# Shaping a nanobody against a bacterial helix-turn-helix protein

The target is a bacterial helix-turn-helix domain-containing protein, and the sequence used here may be just one domain of it. The nanobody's site spans several helices and adjoining loops, where hydrophobic side chains lie among charged ones.

Target sequence: MNLGDIGTYIRERRRVLGITLKDLAELSGIGINTLNKIELGQANPTFRILMELFDVLGLEMSLSPKRTDVMKGPES

Starting nanobody: QVQLQESGGGLVQPGGSLRLSCAASGSISSMYRMGWYRQPPGKQREWVATIFNSGRLKYADSVKGRFAISRDNAKNTVYLQMNDLKPEDTAVYYCNAVRGDSASWGQGTQVTVSS

This is the structural model for those sequences.
């Protein structure tokens, strides 16, 4: 996962919620130009900025160990 | 899908007050956040106020100190108390609720501050 993937997910989440970039900027307290760059994967936001943005969007982040091989099975 | 219905709009003089209600068809205690947006004549819809399930409140700068958002979980209703109304507050006001992967929007209620 990279900044472009995160930016795309944020944009799609915002669109699902039916709010504008301006709405998100005011709701999150993040500048509209910064948000635009985040959505395009063209910014490197701090973890604190990402967490506030996820909180406003109703998103959460989780960690899991890397898988080193392909064989995909149900998570147990 | 939760359905939302706004009410309480109307015509009011500058400086007056109105209270908007947003009644939900299901439990609002399961909503991550609920809020109010407004669309002024000829303009894009804009965010007004939000209440999170945690009780955290956020307001747009243009309404801070004049508007208050609140909820009554027993009645499955969110309110927007609007005081010291100004002509620029004229808009259709929409209620919004977010739960999991979905958002719900109401149909809107018209607020007109005397022109």
């Amino acid at each position: 996962m990279n900044l472009g993937d995160i930016g795309t997910y944020i944009r799609e989440r915002r669109r699902v919620l039916g709010i504008t970039l301006k709405d998100l900027a005011e709701l999150s307290g993040i500048g509209i130009n910064t948000l635009n760059k985040i959505e395009l994967g063209q910014a490197n936001p701090t973890f604190r900025i990402l967490m506030e943005l996820f909180d406003v969007l109703g998103l959460e982040m989780s960690l899991s160990p890397k898988r080193t091989d392909v064989m995909k099975g149900p998570e147990s | 899908q939760v359905q939302l219905q706004e009410s309480g709009g109307g015509l009011v003089q500058p400086g007056g007050s109105l209270r908007l209600s947003c009644a939900a068809s299901g439990s609002i205690s399961s909503m991550y956040r609920m809020g109010w947006y407004r669309q002024p004549p000829g303009k894009q819809r804009e965010w007004v106020a939000t209440i999170f399930n945690s009780g955290r409140l956020k307001y747009a700068d243009s309404v801070k100190g004049r508007f208050a958002i609140s909820r009554d979980n027993a009645k499955n209703t969110v309110y927007l108390q609007m005081n010291d109304l100004k002509p620029e507050d004229t808009a259709v006001y929409y209620c919004n609720a977010v739960r999991g992967d979905s958002a719900s929007w109401g149909q809107g209620t018209q607020v007109t501050v005397s022109s």

All structures and outcomes here are computed predictions, and none has been confirmed by experiment. Residues are numbered sequentially along each chain, without an antibody numbering scheme. CDR1, CDR2 and CDR3 are the binder's variable loops, and the framework is the scaffold that holds them. Each variant is built on the best design so far and compared with it, and its mutations carry forward only if it comes out ahead.

## CDR1, CDR2 and the target's acidic patch

Binder R56, in CDR2, forms salt bridges with target E52 and D55. What does R56H do?

Result: Predicted affinity falls sharply, and the variant cannot be placed reliably on the target. Histidine is shorter than arginine and mostly uncharged at neutral pH, so it is probably a poor partner for these acids.

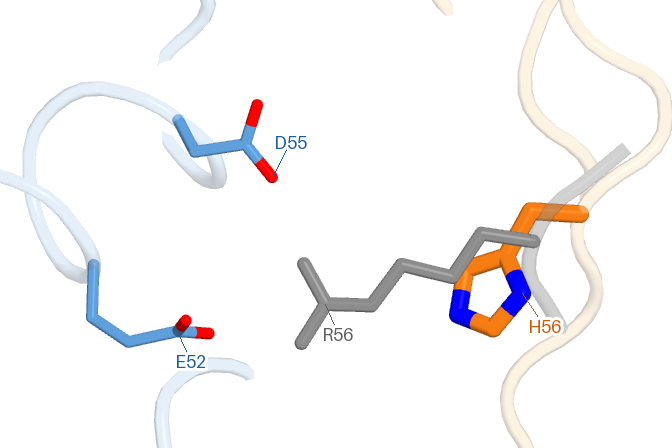
R56H near target E52 and D55, with the old side chain in gray, the new one in orange and target residues in blue. Here and below, any dashes link polar atoms that lie close in one sampled model; only those that persist from model to model count as bonds in the text.

Binder F52, also in CDR2, rests against target V56. What happens when F52M is paired with R56S, at the arginine that bridges to target E52 and D55?

Result: The variant comes out behind in the prediction. Binder M52 only grazes target D55, and S56 finds no lasting partner. The lost hydrophobic contact and the lost charge pairing could each contribute.

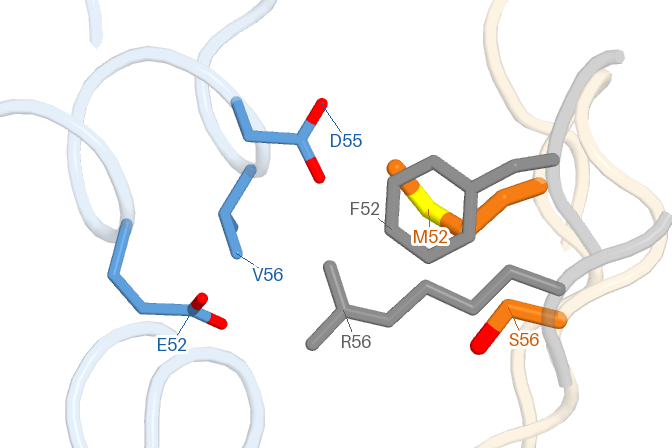
F52M and R56S beside target E52, D55 and V56.

In CDR1, binder Y32 hydrogen-bonds to the side chain and backbone of target D55 and lies against target D55 and G58. Binder S102, in CDR3, has no regular contact. How do Y32E and S102I fare together?

Result: The pair is expected to reduce affinity. No dependable bound arrangement emerges. Glutamate would put a negative charge in place of a ring beside target D55, a plausible cause, although S102I may share responsibility.

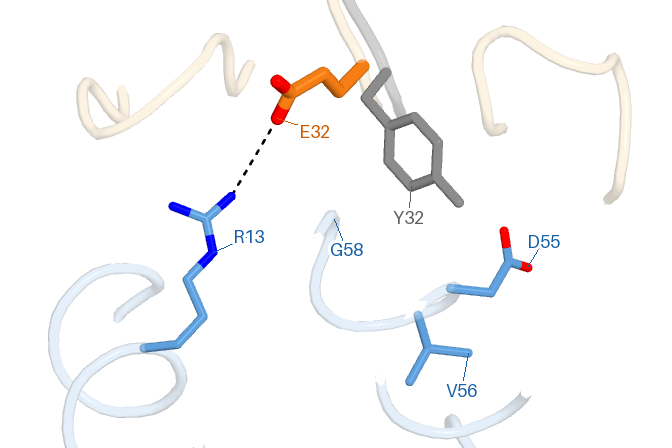
Y32E with target R13, D55, V56 and G58.

R56G removes the binder side chain that pairs with target E52 and D55. How does the design respond?

Result: This mutation is predicted to diminish binding, and the binder's placement becomes uncertain. Glycine cannot form a salt bridge, which again suggests that the acidic patch favors a long, positive side chain.

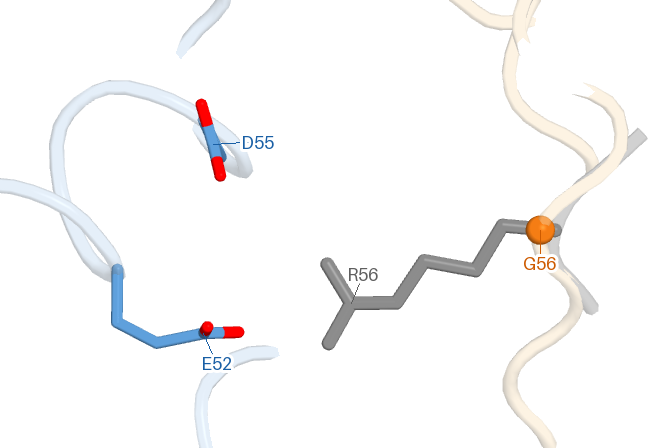
R56G next to target E52 and D55.

## CDR2 and CDR3 across the site

Binder T50, in CDR2, touches target L27, while the backbone of binder G100, in CDR3, hydrogen-bonds to target R13. What follows from T50V with G100L?

Result: The variant comes out far behind in the prediction, with no trustworthy complex to inspect. Valine removes a hydroxyl and leucine restricts a flexible backbone, but their effects cannot be separated here.

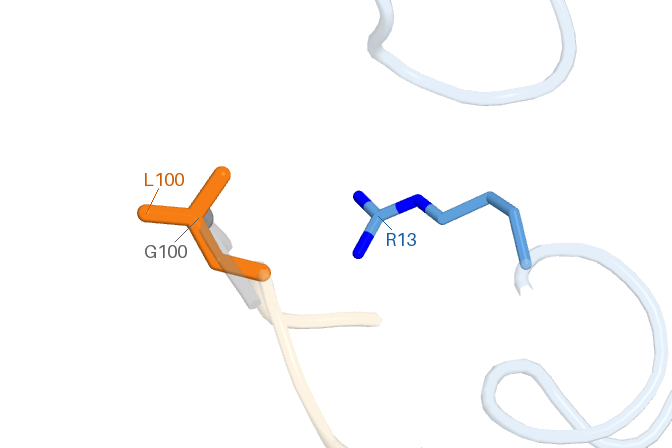
G100L beside target R13.

Binder L57, in CDR2, makes no lasting contact, and binder D101, in CDR3, only brushes target R13 and V16. What do L57I and D101I change?

Result: Predicted affinity rises, and both mutations carry forward. Binder I57 still has no steady partner, while the backbone of I101 hydrogen-bonds to target R13. Because the bond uses the main chain, isoleucine may help by adjusting the loop's shape, though neither mutation is tested alone.

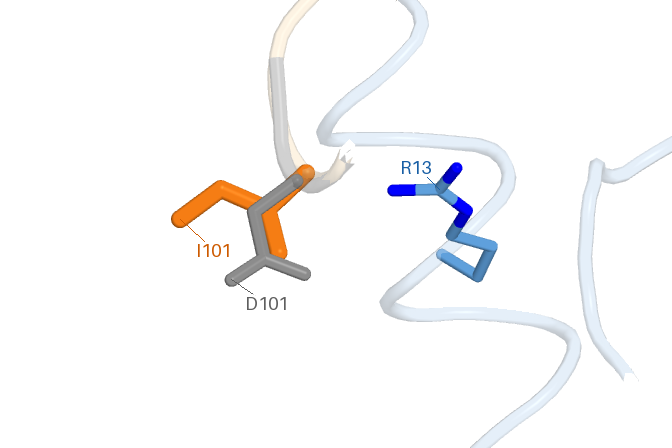
D101I beside target R13.

## CDR1 against target D55 and G58

Binder Y32 lies against target D55 and G58 and hydrogen-bonds to D55. What is the effect of Y32S, which keeps a hydroxyl on a shorter side chain?

Result: Y32S is expected to reduce affinity greatly. Binder S32 makes only glancing contact with target G58, and a new contact between binder F52 and target D55 does not compensate. The tyrosine ring probably supplies both a packing surface and the reach needed for hydrogen bonding.

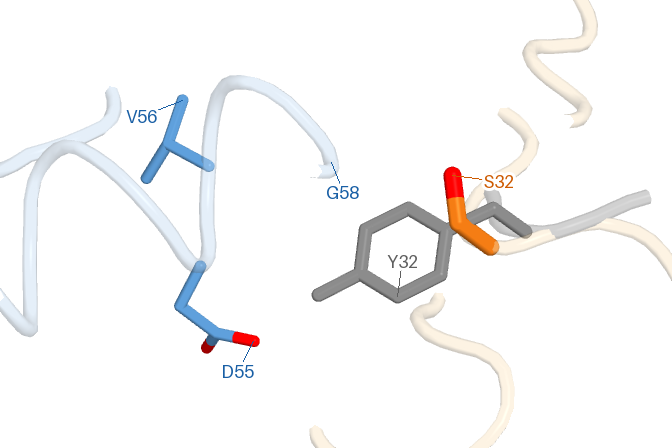
Y32S with target D55, V56 and G58.

Y32M replaces the binder ring that meets target D55 and G58, and F52K replaces the one on target V56. How does this combination do?

Result: Predicted affinity falls steeply, and the model settles on no reliable complex. Methionine lacks tyrosine's hydroxyl, and lysine brings a charge to a hydrophobic contact, so either could be costly.

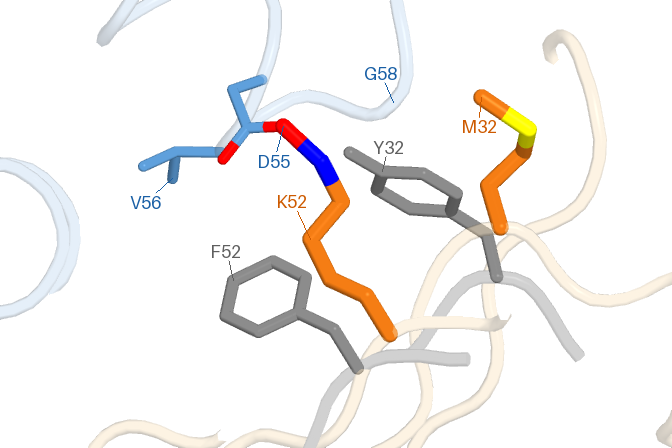
Y32M and F52K near target D55, V56 and G58.

What if Y32S, at the contact with target D55 and G58, is combined with G100R, where the binder's backbone bonds to target R13?

Result: Together they are predicted to diminish binding severely. The new contacts cannot be read with confidence. Y32S causes a large drop by itself, so this variant says little about G100R.

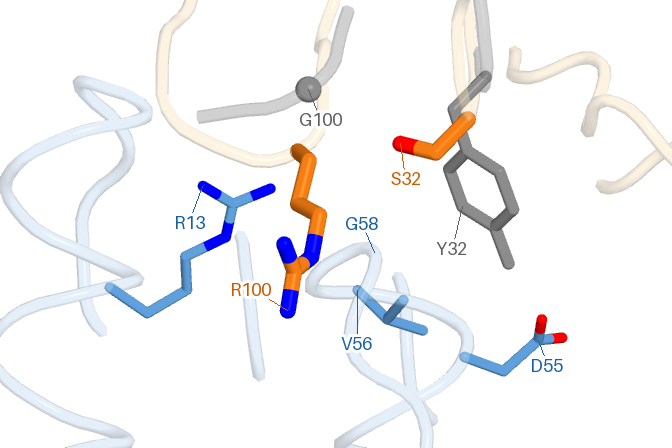
Y32S and G100R with target R13, D55, V56 and G58.

Binder Y32 engages target D55 and G58, and binder T50 sits against target L27. What comes of Y32M with T50V?

Result: This variant comes out far behind in the prediction. Binder M32 still touches target G58 but gives up D55, while V50 stays on target L27. In the framework, binder Y37 loses its packing against target D23, and W47 trades its backbone hydrogen bond to D23 for a hydrogen bond to target E26. Losing tyrosine is a likely cause, given the other variants at that position, but T50V may add to it.

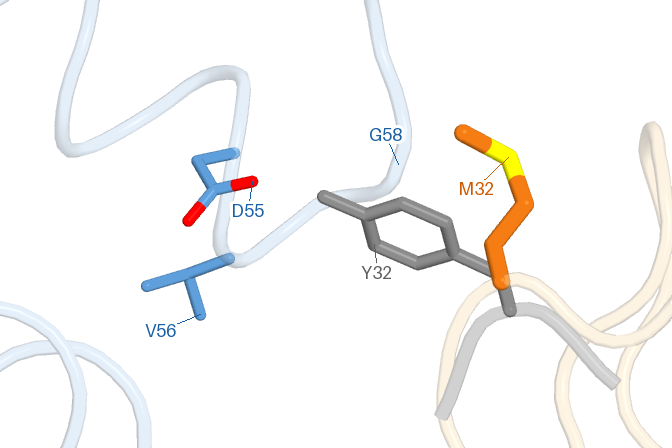
Y32M with target D55, V56 and G58.

## The loops around target R13, L17 and V56

Binder V98, in CDR3, rests on target L17, and binder R56 pairs with target E52 and D55. How does V98W fare alongside R56H?

Result: The pair is expected to reduce affinity markedly, and its position on the target is unresolved. Tryptophan might crowd target L17, but R56H alone was already very costly in the starting design.

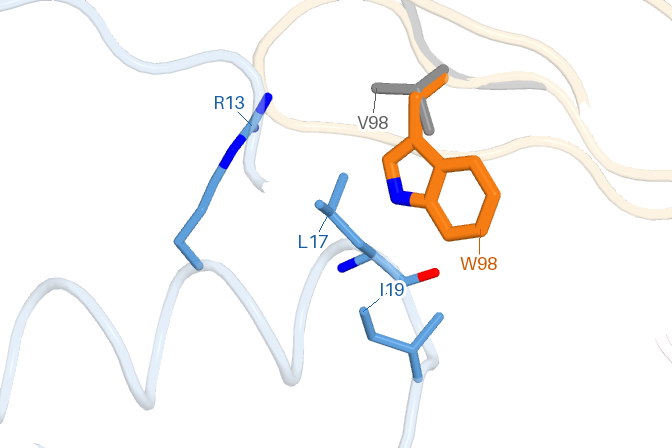
V98W, laid onto the earlier design's pose, with target R13, L17 and I19.

Binder R33, in CDR1, hydrogen-bonds to the backbone of target V56, and the backbone of binder G100 bonds to target R13. What do R33Q and G100R do together?

Result: They are predicted to boost binding, and both join the best design so far. Q33 and R100 preserve those bonds while contacts shift around them. Binder K58 now touches target V56, the backbone of binder R99 bonds to target R13, and framework W105 bonds to the backbone of target L17. Meanwhile, binder T50 leaves target L27 and I101 loses its bond to target R13. The gain may come from this resettling of the interface, and it cannot be assigned to either mutation.

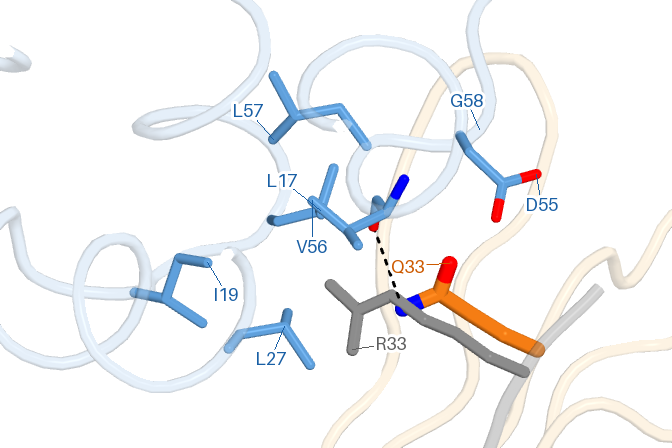
R33Q among target L17, I19, L27, D55, V56, L57 and G58.

Binder F52 presses against target V56, while binder I101 now only skims target R13 and V16. What happens with F52A and I101F?

Result: Predicted affinity falls a long way. Binder A52 has no stable contact, and F101 touches as lightly as isoleucine did. Binder T50 returns to target L27, but K58 stops packing against it. The likeliest explanation is that alanine is too small to cover target V56, although I101F is not ruled out.

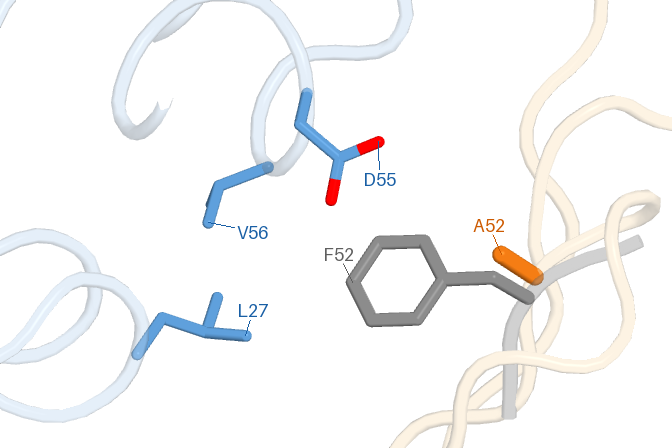
F52A with target L27, D55 and V56.

R56N changes the binder's partner for target E52 and D55, and R100G restores glycine where the backbone bonds to target R13. Where does this variant land?

Result: It comes out behind in the prediction. Binder N56 holds no consistent contact. G100 keeps the backbone bond to target R13 and I101 regains its own, but R99 loses that bond and binder K58 leaves target V56. The missing salt bridges probably matter, as with other replacements of binder R56, and the CDR3 shift may too.

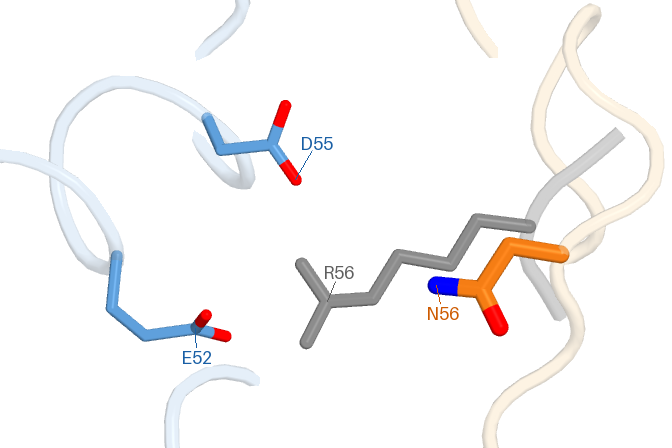
R56N next to target E52 and D55.

## CDR3 side chains near target R13 and L17

Binder R99 hydrogen-bonds through its backbone to target R13. What does reversing its charge with R99D do?

Result: R99D is expected to enhance affinity and carries forward. D99 makes the same backbone bond, so the contacts do not explain the gain. One possibility is a longer-range attraction to the arginine-rich stretch around target R13.

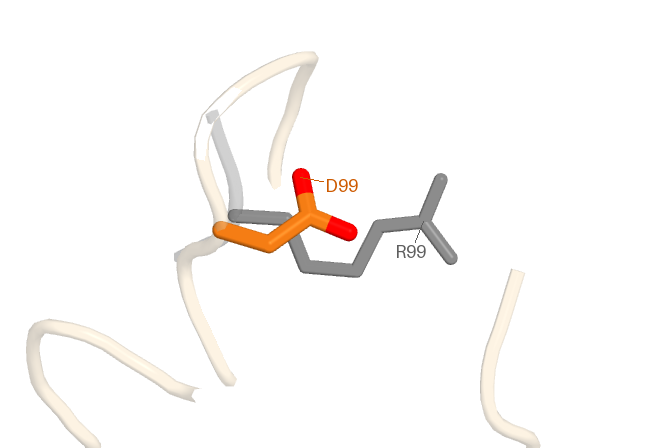
R99D, with no target residue close enough to be drawn.

Its neighbor, binder R100, also bonds to target R13 through the backbone. How does R100Y compare?

Result: Predicted affinity falls. Y100 retains the bond, and binder Q33 recovers a hydrogen bond to the backbone of target V56 that had lapsed in the best design so far. These contacts offer no clear reason for the decline.

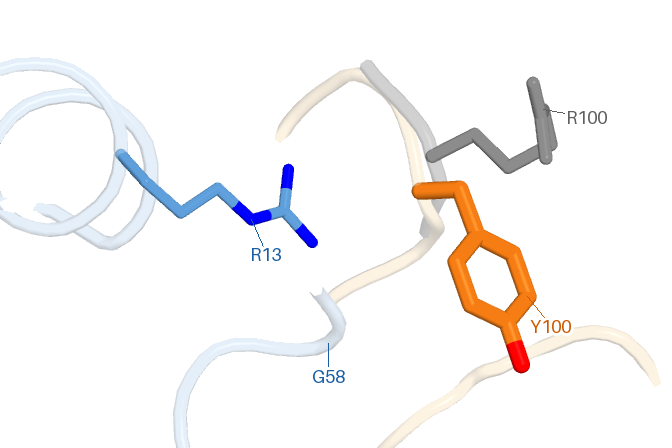
R100Y with target R13 and G58.

Binder A103, in CDR3, sits against target L17, and binder R56 still bridges to target E52 and D55. What is the effect of A103F with R56N?

Result: The combination is predicted to diminish binding greatly, and no credible bound structure emerges. Asparagine removes the positive charge, and phenylalanine may be too bulky beside target L17, but neither effect is isolated.

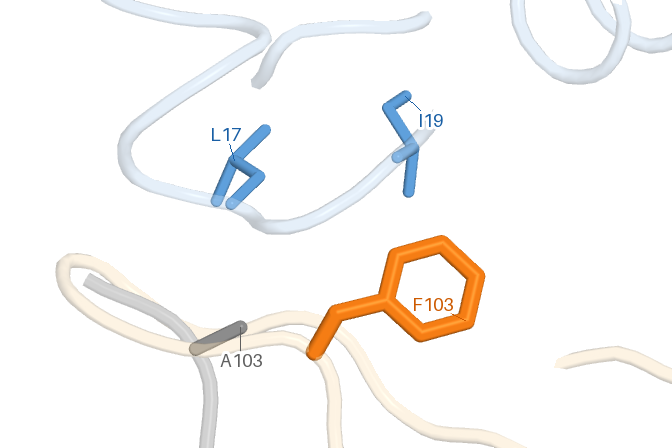
A103F beside target L17 and I19.

## The whole interface

The best design overall is the variant that introduced R99D. It carries R33Q, L57I, R99D, G100R and D101I, and it comes out far ahead of the start in the prediction, with a confidently modelled interface.

Final nanobody: QVQLQESGGGLVQPGGSLRLSCAASGSISSMYQMGWYRQPPGKQREWVATIFNSGRIKYADSVKGRFAISRDNAKNTVYLQMNDLKPEDTAVYYCNAVDRISASWGQGTQVTVSS

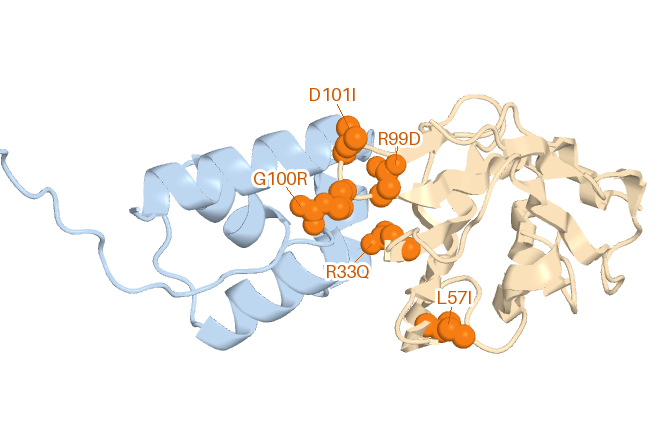
The final complex, with the target in pale blue, the binder in pale orange and side chains that differ from the start as orange spheres.

The predictions favor keeping the binder's original anchors around target D55. Position 32 suits tyrosine, whose ring and hydroxyl allow both packing and hydrogen bonding, and position 56 suits arginine, which reaches target E52 and D55. Single mutations support both choices. Phenylalanine at binder position 52 covers target V56 and also appears preferred, though that evidence comes from paired mutations.

Other modelled contacts are never mutated. Binder K58 pairs with target E52 and lies against target L27 and V56, while framework Y37, R45, W47 and W105 meet the target between L17 and L27.

In CDR3, the predictions favor a loop that offers its backbone to target R13, with aspartate over arginine at position 99 and arginine over tyrosine at 100. No simple rule about charge follows, since the retained mutations shift it in both directions. The small hydrophobic side chains of binder V98 and A103 fit against target L17.

The changes to avoid, by these predictions, are removing the ring at binder position 32 or 52 and putting a shorter, neutral residue at 56. Large aromatics at binder positions 98 and 103 also call for caution, although they appear only alongside the loss of R56.